# Designing a nanobody against a PilZ domain protein

The target was a PilZ domain-containing protein from Parasphingorhabdus, possibly just one domain of it.

Target sequence: MMQRQFKRGDHRVSTRSGVEILSEVREPGFGRVEAMIIDLSLTGFRMRCMTRLSGEKHIFMTLPSFAAIESRICWIESDYYGCEFVHGLHPAVFDHIVSRYPTLKVTGG

The binding site combined the target's strand residues R72 to E77 and E84 with its loop residues F30, R52 to E56 and S78. The binder was a 123-residue nanobody, with three variable loops (CDR1 to CDR3) on a framework.

Starting sequence: QVQLQESGGGLVQAGGSLRVSCAASGRALSTYTVAWFRQAPGKEREFLAAMAWSGRTHYGDSVRGRFTISRDYAKNSVDLQLDGLRPEDTAVYYCAAHSRTYIALYAELYAYWGQGTQVTVSS

Modelled complex:
Amino acid sequence: MMQRQFKRGDHRVSTRSGVEILSEVREPGFGRVEAMIIDLSLTGFRMRCMTRLSGEKHIFMTLPSFAAIESRICWIESDYYGCEFVHGLHPAVFDHIVSRYPTLKVTGG
Amino acid sequence: QVQLQESGGGLVQAGGSLRVSCAASGRALSTYTVAWFRQAPGKEREFLAAMAWSGRTHYGDSVRGRFTISRDYAKNSVDLQLDGLRPEDTAVYYCAAHSRTYIALYAELYAYWGQGTQVTVSS
Repeated sequence: MMQRQFKRGDHRVSTRSGVEILSEVREPGFGRVEAMIIDLSLTGFRMRCMTRLSGEKHIFMTLPSFAAIESRICWIESDYYGCEFVHGLHPAVFDHIVSRYPTLKVTGG
Repeated sequence: QVQLQESGGGLVQAGGSLRVSCAASGRALSTYTVAWFRQAPGKEREFLAAMAWSGRTHYGDSVRGRFTISRDYAKNSVDLQLDGLRPEDTAVYYCAAHSRTYIALYAELYAYWGQGTQVTVSS
């Protein structure tokens, strides 16, 4: 869970990369919308989305040239959505994504 | 510690309305993010609506446009107006709260819970 991960304060549990990736998010029944992914880890991501998402169903987040990644919205604050991957990311997939989208800052957690 | 008590459940015919209320004691509910969930027999708890302590609201798709969350500062309560009720809305309705500023969509992220109020919608 995103909240529990942050509350533990252990940066080594999940490496987080600050990014700026324009993506497409699909929420079944509502079509596709654009969102900006602002950070990413093996377990989840945060995004800014100007279109209201309900979070009732899993969402599908698609980065350019990548397959859609099934995710769920854990929390919402203003235009920001904290999300987790339903199945997590394989480390090789995570590495591939971050190599394609150079980070604006490096975070150790 | 905040203590939550739901009220306002009952039996209503399809198409009807009810207002369920979550009253708090011990602390001002205006300093909490408050959510309503429901649980039908044999189903998981379902997020319905929430109000962040800032006043921002969020609704699940199944209830958007039919349910309205509001805060009553004088009564120290957060209410959910249930309109256009259907038999599938039959459930125990739960109030939940946490002290963080964000709206959590998972029930497990809420620290305080009421005991629930039964809403039954007949066809």

Numbering runs sequentially along each chain rather than by an antibody scheme. All structures and effects were computed, and none was confirmed by experiment. Every mutation was made in the binder, and each variant was built on and compared with the baseline, the best design so far.

## Y to D at position 59, A to P at position 104

Y59 in CDR2 grazed target R52 and S54, and A104 in CDR3 grazed target C74 and W75. As for this pair, the binder ended up with worse predicted binding. No reliable pose emerged. Proline may have disturbed the neighbouring backbone hydrogen bonds, but either mutation could have been responsible.

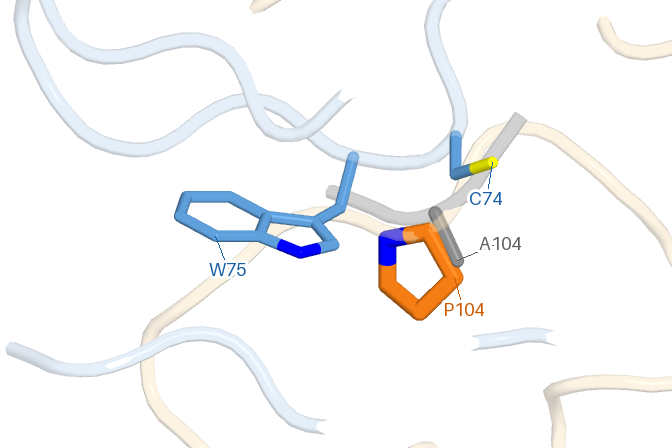
A to P at position 104 beside target C74 and W75, with the old side chain gray, the new one orange and target residues blue. Each close-up shows one of several predicted models, with close polar atoms joined by dashes; a bond that most other predictions lack is treated as absent in the text.

## A to M at position 104

A104, lightly touching target C74 and W75, was now changed alone. What methionine did to predicted binding was weaken it. The binder could not be placed with confidence, suggesting that a longer side chain fitted poorly here.

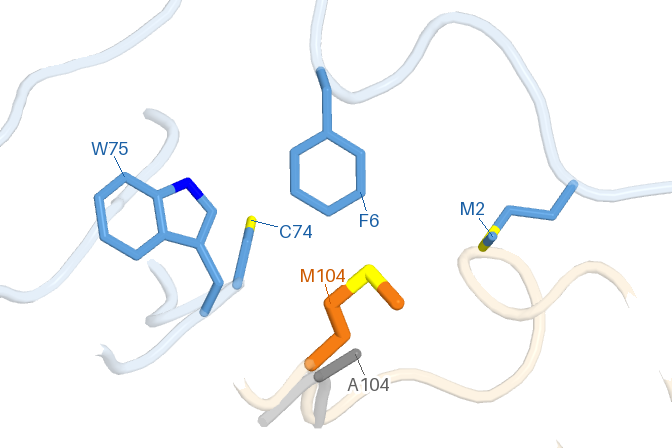
A to M at position 104, near target C74 and W75.

## T to D at position 31, A to D at position 111

Neither T31 in CDR1 nor A111 in CDR3 touched the target consistently. The computed binding call was a gain, and this variant became the baseline. Neither aspartate made a steady contact, and binder Y106 lost its hydrogen bond to target R72, so the contacts did not explain the gain.

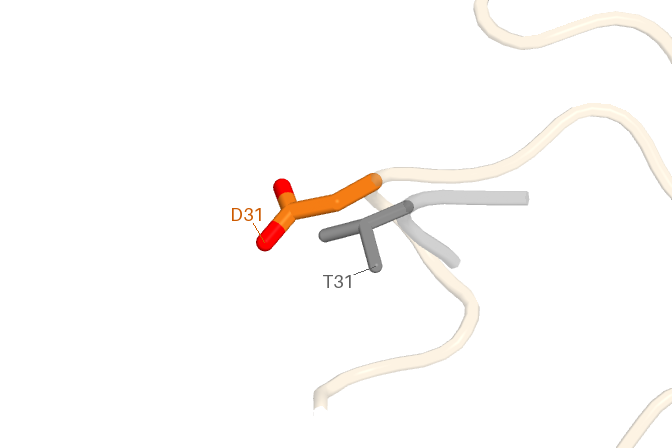
T to D at position 31, with no target residue close enough to draw.

## L to F at position 109

L109 in CDR3 brushed target C74. The modelled interface afterwards was plausibly about as stable as before, and the baseline stayed. Phenylalanine did rest against that cysteine, but the extra packing apparently added little.

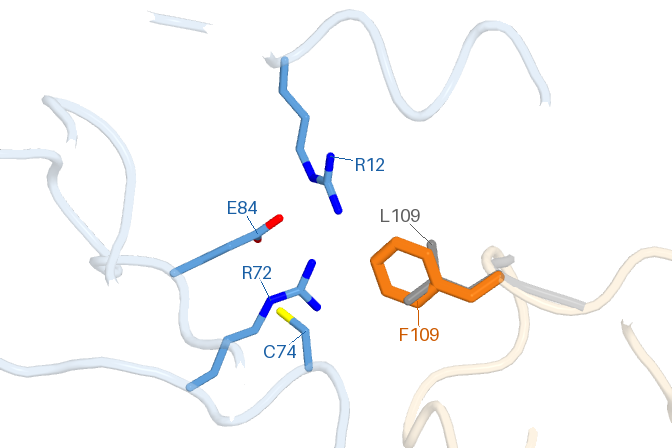
L to F at position 109 near target R72, C74 and E84, with the old binder laid onto the new pose.

## R to L at position 56, A to I at position 104

R56 in CDR2 lay against target S78 and hydrogen-bonded to it, while A104 skimmed target C74 and W75. With both mutations, the binder was predicted to bind far worse. No trustworthy pose remained. Leucine's side chain cannot hydrogen-bond and isoleucine added bulk, but their effects could not be separated.

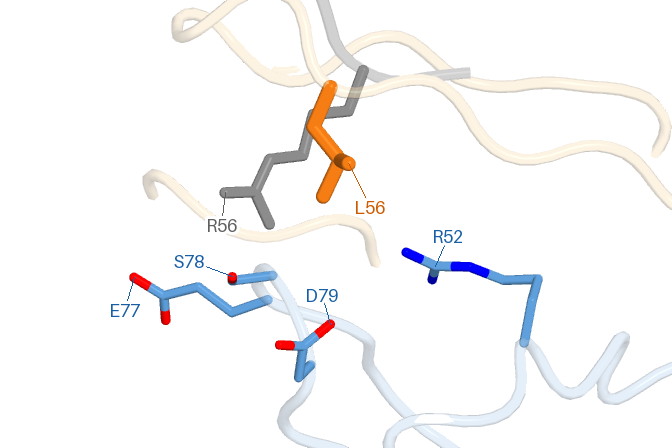
R to L at position 56, near target R52, E77, S78 and D79.

## H to L at position 58

H58 in CDR2 nestled against target S54 and I76 and hydrogen-bonded to the S54 backbone. The mutation greatly weakened predicted binding and left the pose uncertain. Histidine offers both a flat ring and polar nitrogens, and this spot probably needed more than a hydrophobic surface.

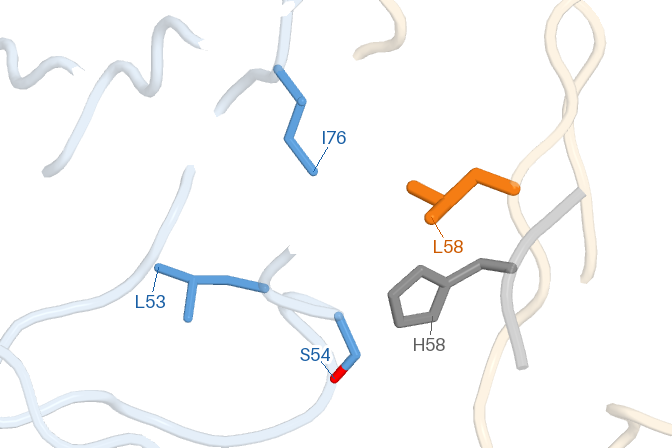
H to L at position 58, near target L53, S54 and I76.

## Y to S at position 59, Y to R at position 106

Y59 had no steady contact in this baseline, and Y106 in CDR3 leaned on target R72 and C74. The predicted binding call was a gain, so both mutations were carried forward. S59 grazed target S54. R106 preserved the packing, presumably through its long aliphatic stem, despite bringing a like charge near target R72. Neither mutation could be credited alone.

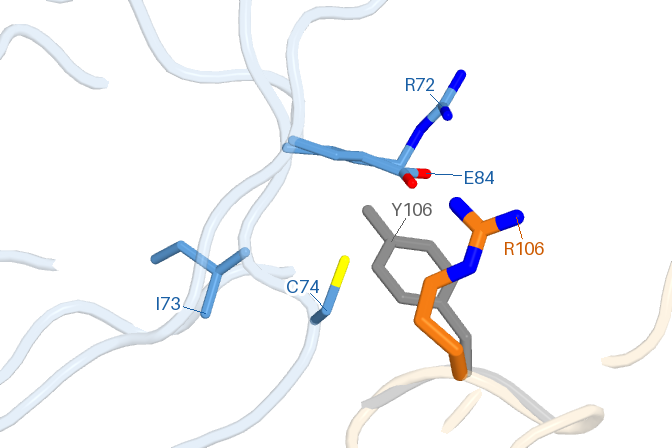
Y to R at position 106 near target R72, C74 and E84, with the old binder laid onto the new pose.

## R to Y at position 56

Binder R56 rested against target S78. The modelled interface after the mutation was plausibly less stable. Tyrosine hydrogen-bonded to target R52 but gave up the S78 packing, so a new hydrogen bond was evidently not enough.

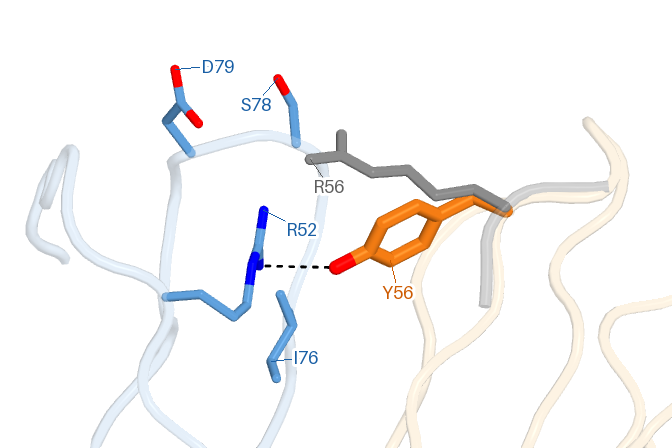
R to Y at position 56, near target R52, I76 and S78.

## H to F at position 58, I to K at position 103

H58 contacted target R52, S54 and I76, with a hydrogen bond to the S54 backbone. I103 in CDR3 paired backbone to backbone with target I76. As for this variant, the binder ended up with far worse predicted binding and no dependable pose. Phenylalanine lacks histidine's nitrogens, which fitted the leucine result, although lysine may also have contributed.

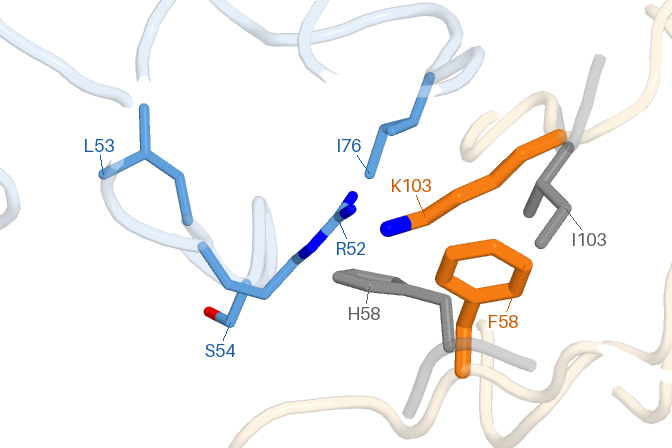
H to F at position 58 and I to K at position 103 near target R52, S54 and I76, with the variant laid onto the earlier design's pose.

## W to P at position 53

W53 in CDR2 made no lasting contact with the target. What proline did to predicted binding was strengthen it, giving a new baseline. P53 made no steady contact either. It may have stiffened the loop, but the contacts offered no explanation.

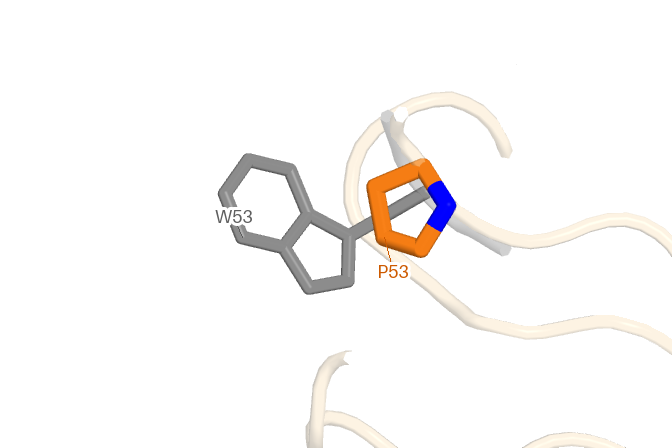
W to P at position 53, with no target residue near enough to show.

## L to I at position 105, R to M at position 106

L105 in CDR3 sat against target G55, I73, C74 and I76 and hydrogen-bonded backbone to backbone with C74. R106 lay on target R72 and C74 and by now formed a salt bridge with target E84. The computed binding call was a large loss.

I105 kept the backbone bond but no longer reached target G55 or I73. M106 kept its packing without the salt bridge, and binder D61 lost a hydrogen bond to target S54. Isoleucine's earlier branching and the missing charge were both plausible causes.

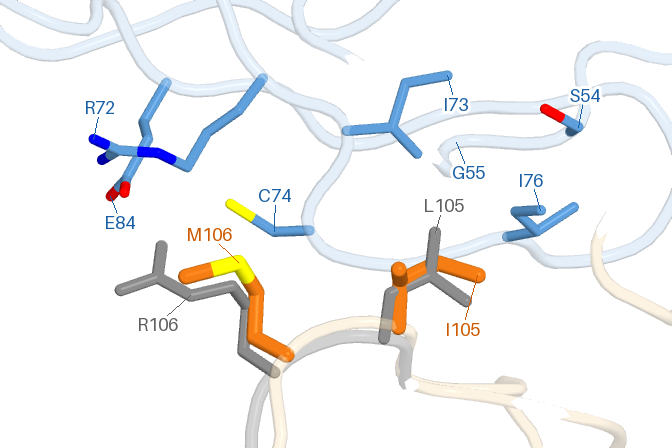
L to I at position 105 and R to M at position 106, near target G55, R72, I73, C74, I76 and E84.

## R to N at position 56

In this baseline, binder R56 sat near the like charge of target R52. The modelled interface with asparagine was plausibly about as stable, and the mutation was not kept. N56 removed the charge conflict but made no steady contact, which may explain why little changed.

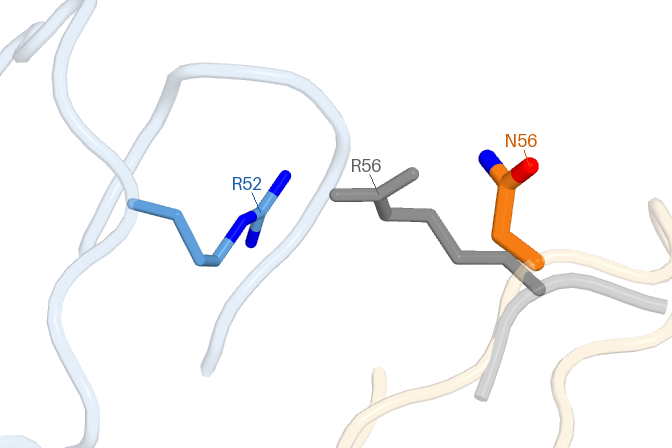
R to N at position 56, near target R52.

## A to P at position 28, R to E at position 56

A28 in CDR1 had no steady contact, and binder R56 still faced target R52. With this pair, the binder was predicted to bind better, and the variant became the baseline. Binder E56 formed a salt bridge with target R52 and a hydrogen bond to the target S78 backbone, while P28 made no steady contact. Turning repulsion into attraction was a likely reason, though glutamate was not tested alone.

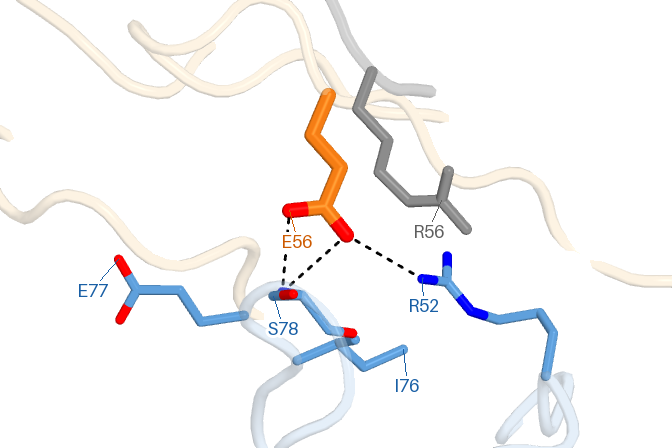
R to E at position 56, near target R52 and S78.

## Y to W at position 102, D to E at position 111

Y102 in CDR3 lay against target W75 and E77, whereas D111 had no regular partner. Together the mutations weakened predicted binding. W102 touched the same residues and E111 gained no steady contact, leaving the loss unexplained.

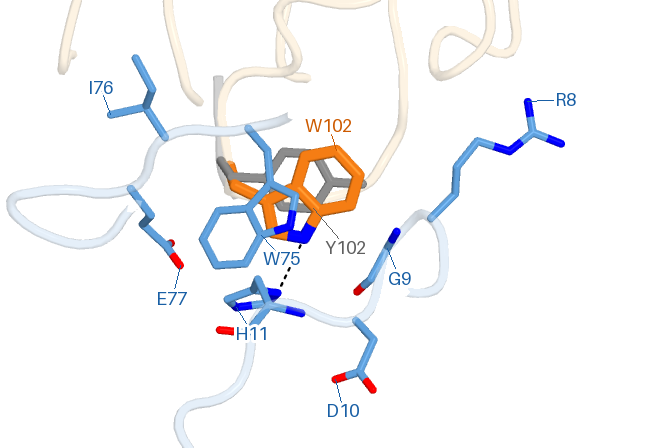
Y to W at position 102, near target W75 and E77.

## E to Y at position 56, A to F at position 104

Binder E56 bonded to target R52 and the target S78 backbone, and A104 lightly touched target C74 and W75. The predicted binding call was a large loss.

Y56 kept the backbone bond and packed against target I76 and S78, but the salt bridge vanished. F104 met target W75, and binder D61 gained packing on target S54 and E56. Meanwhile binder H58 lost hold of target R52, and binder L105 lost its packing on target C74. The two rings may have displaced more useful contacts than they made.

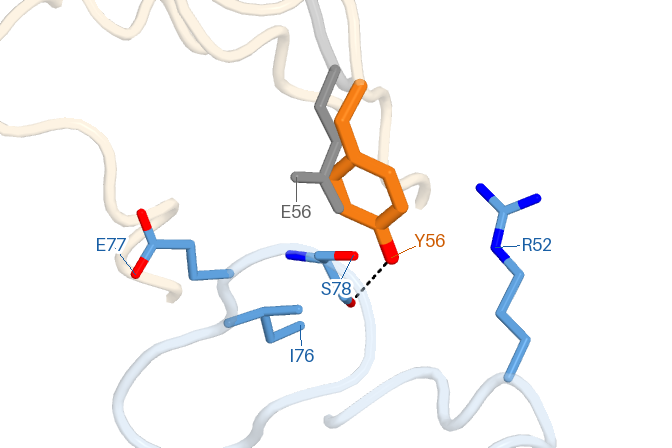
E to Y at position 56, near target R52, I76 and S78.

## Y to R at position 102, I to Y at position 103

Y102 rested on target W75 and E77, and I103 shared backbone hydrogen bonding with target I76. The modelled interface afterwards was plausibly far less stable, with no convincing pose. Either mutation might have upset the pairing of CDR3 with the target strand.

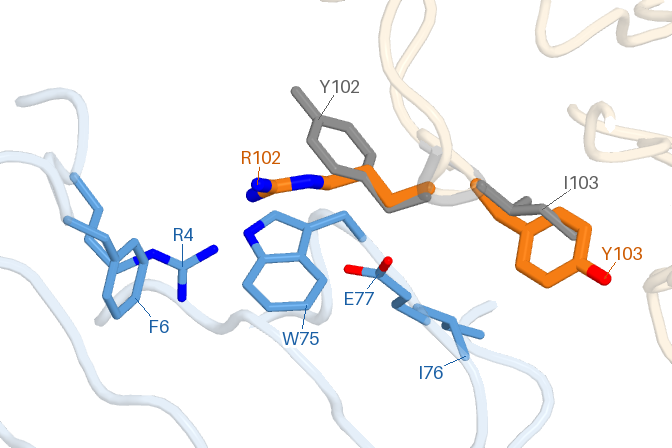
Y to R at position 102 and I to Y at position 103, near target W75, I76 and E77.

## H to L at position 58, L to Y at position 105

H58 hydrogen-bonded to target R52 and the target S54 backbone and touched target I76. L105 fitted among target G55, I73, C74 and I76. As for these mutations, the binder ended up with far worse predicted binding and no reliable pose. L58 alone had already caused a large loss, so the effect of Y105 remained unknown.

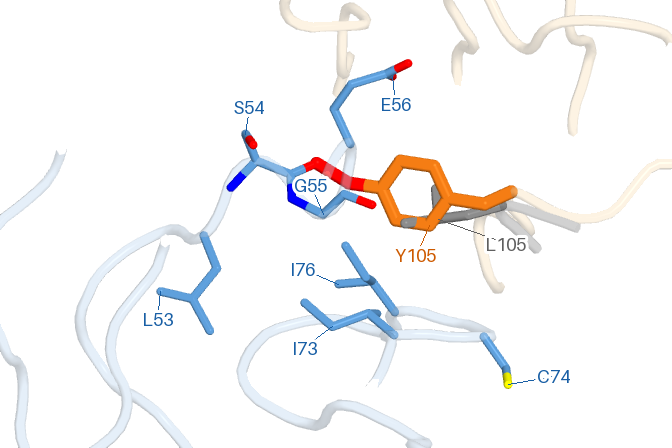
L to Y at position 105, near target G55, I73, C74 and I76.

## R to I at position 100

R100 in CDR3 had no steady contact with the target. What isoleucine did to predicted binding was weaken it. I100 had none either, so the contacts gave no reason.

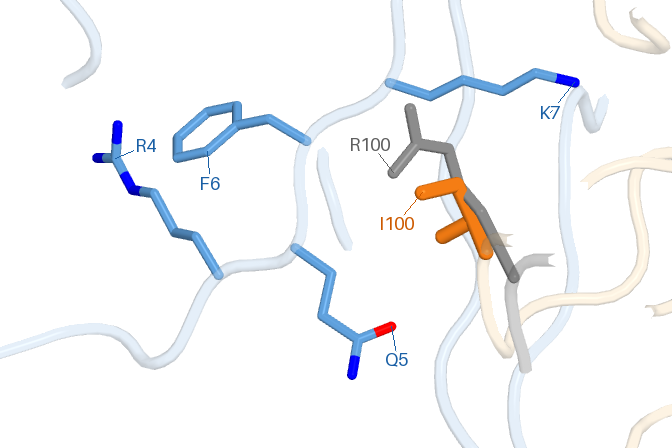
R to I at position 100, near target R4, Q5, F6 and K7.

## The best design and what the target wanted

The best design carried P28, D31, P53, E56, S59, R106 and D111. It had a confidently modelled interface and was predicted to bind far better than the start.

Final sequence: QVQLQESGGGLVQAGGSLRVSCAASGRPLSDYTVAWFRQAPGKEREFLAAMAPSGETHSGDSVRGRFTISRDYAKNSVDLQLDGLRPEDTAVYYCAAHSRTYIALRAELYDYWGQGTQVTVSS

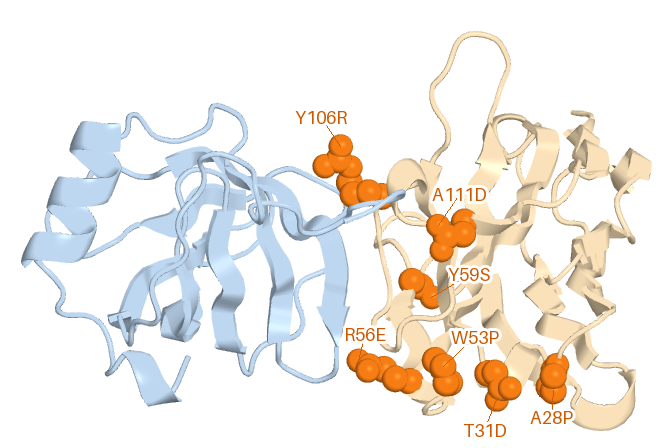
The final complex, with the target pale blue, the binder pale orange and side chains differing from the start as orange spheres.

The predictions favored a CDR3 paired with the target strand, through the backbones of binder I103 and L105 with target I76 and C74. Around these, they favored aromatic Y102 on target W75, leucine at position 105 for hydrophobic packing, and a long, positive R106 reaching target E84. Binder T101 hydrogen-bonded to target E77.

In CDR2, they favored histidine at position 58, which both packed and hydrogen-bonded, and acidic E56 opposite target R52. Framework residues D61 and S62, never mutated, hydrogen-bonded to target E56.

The predictions argued against hydrophobic replacements for binder H58, tyrosine at position 56 and anything larger than alanine at position 104. Every variant altering binder positions 102, 103 or 105 also fared worse, although always with a second mutation present.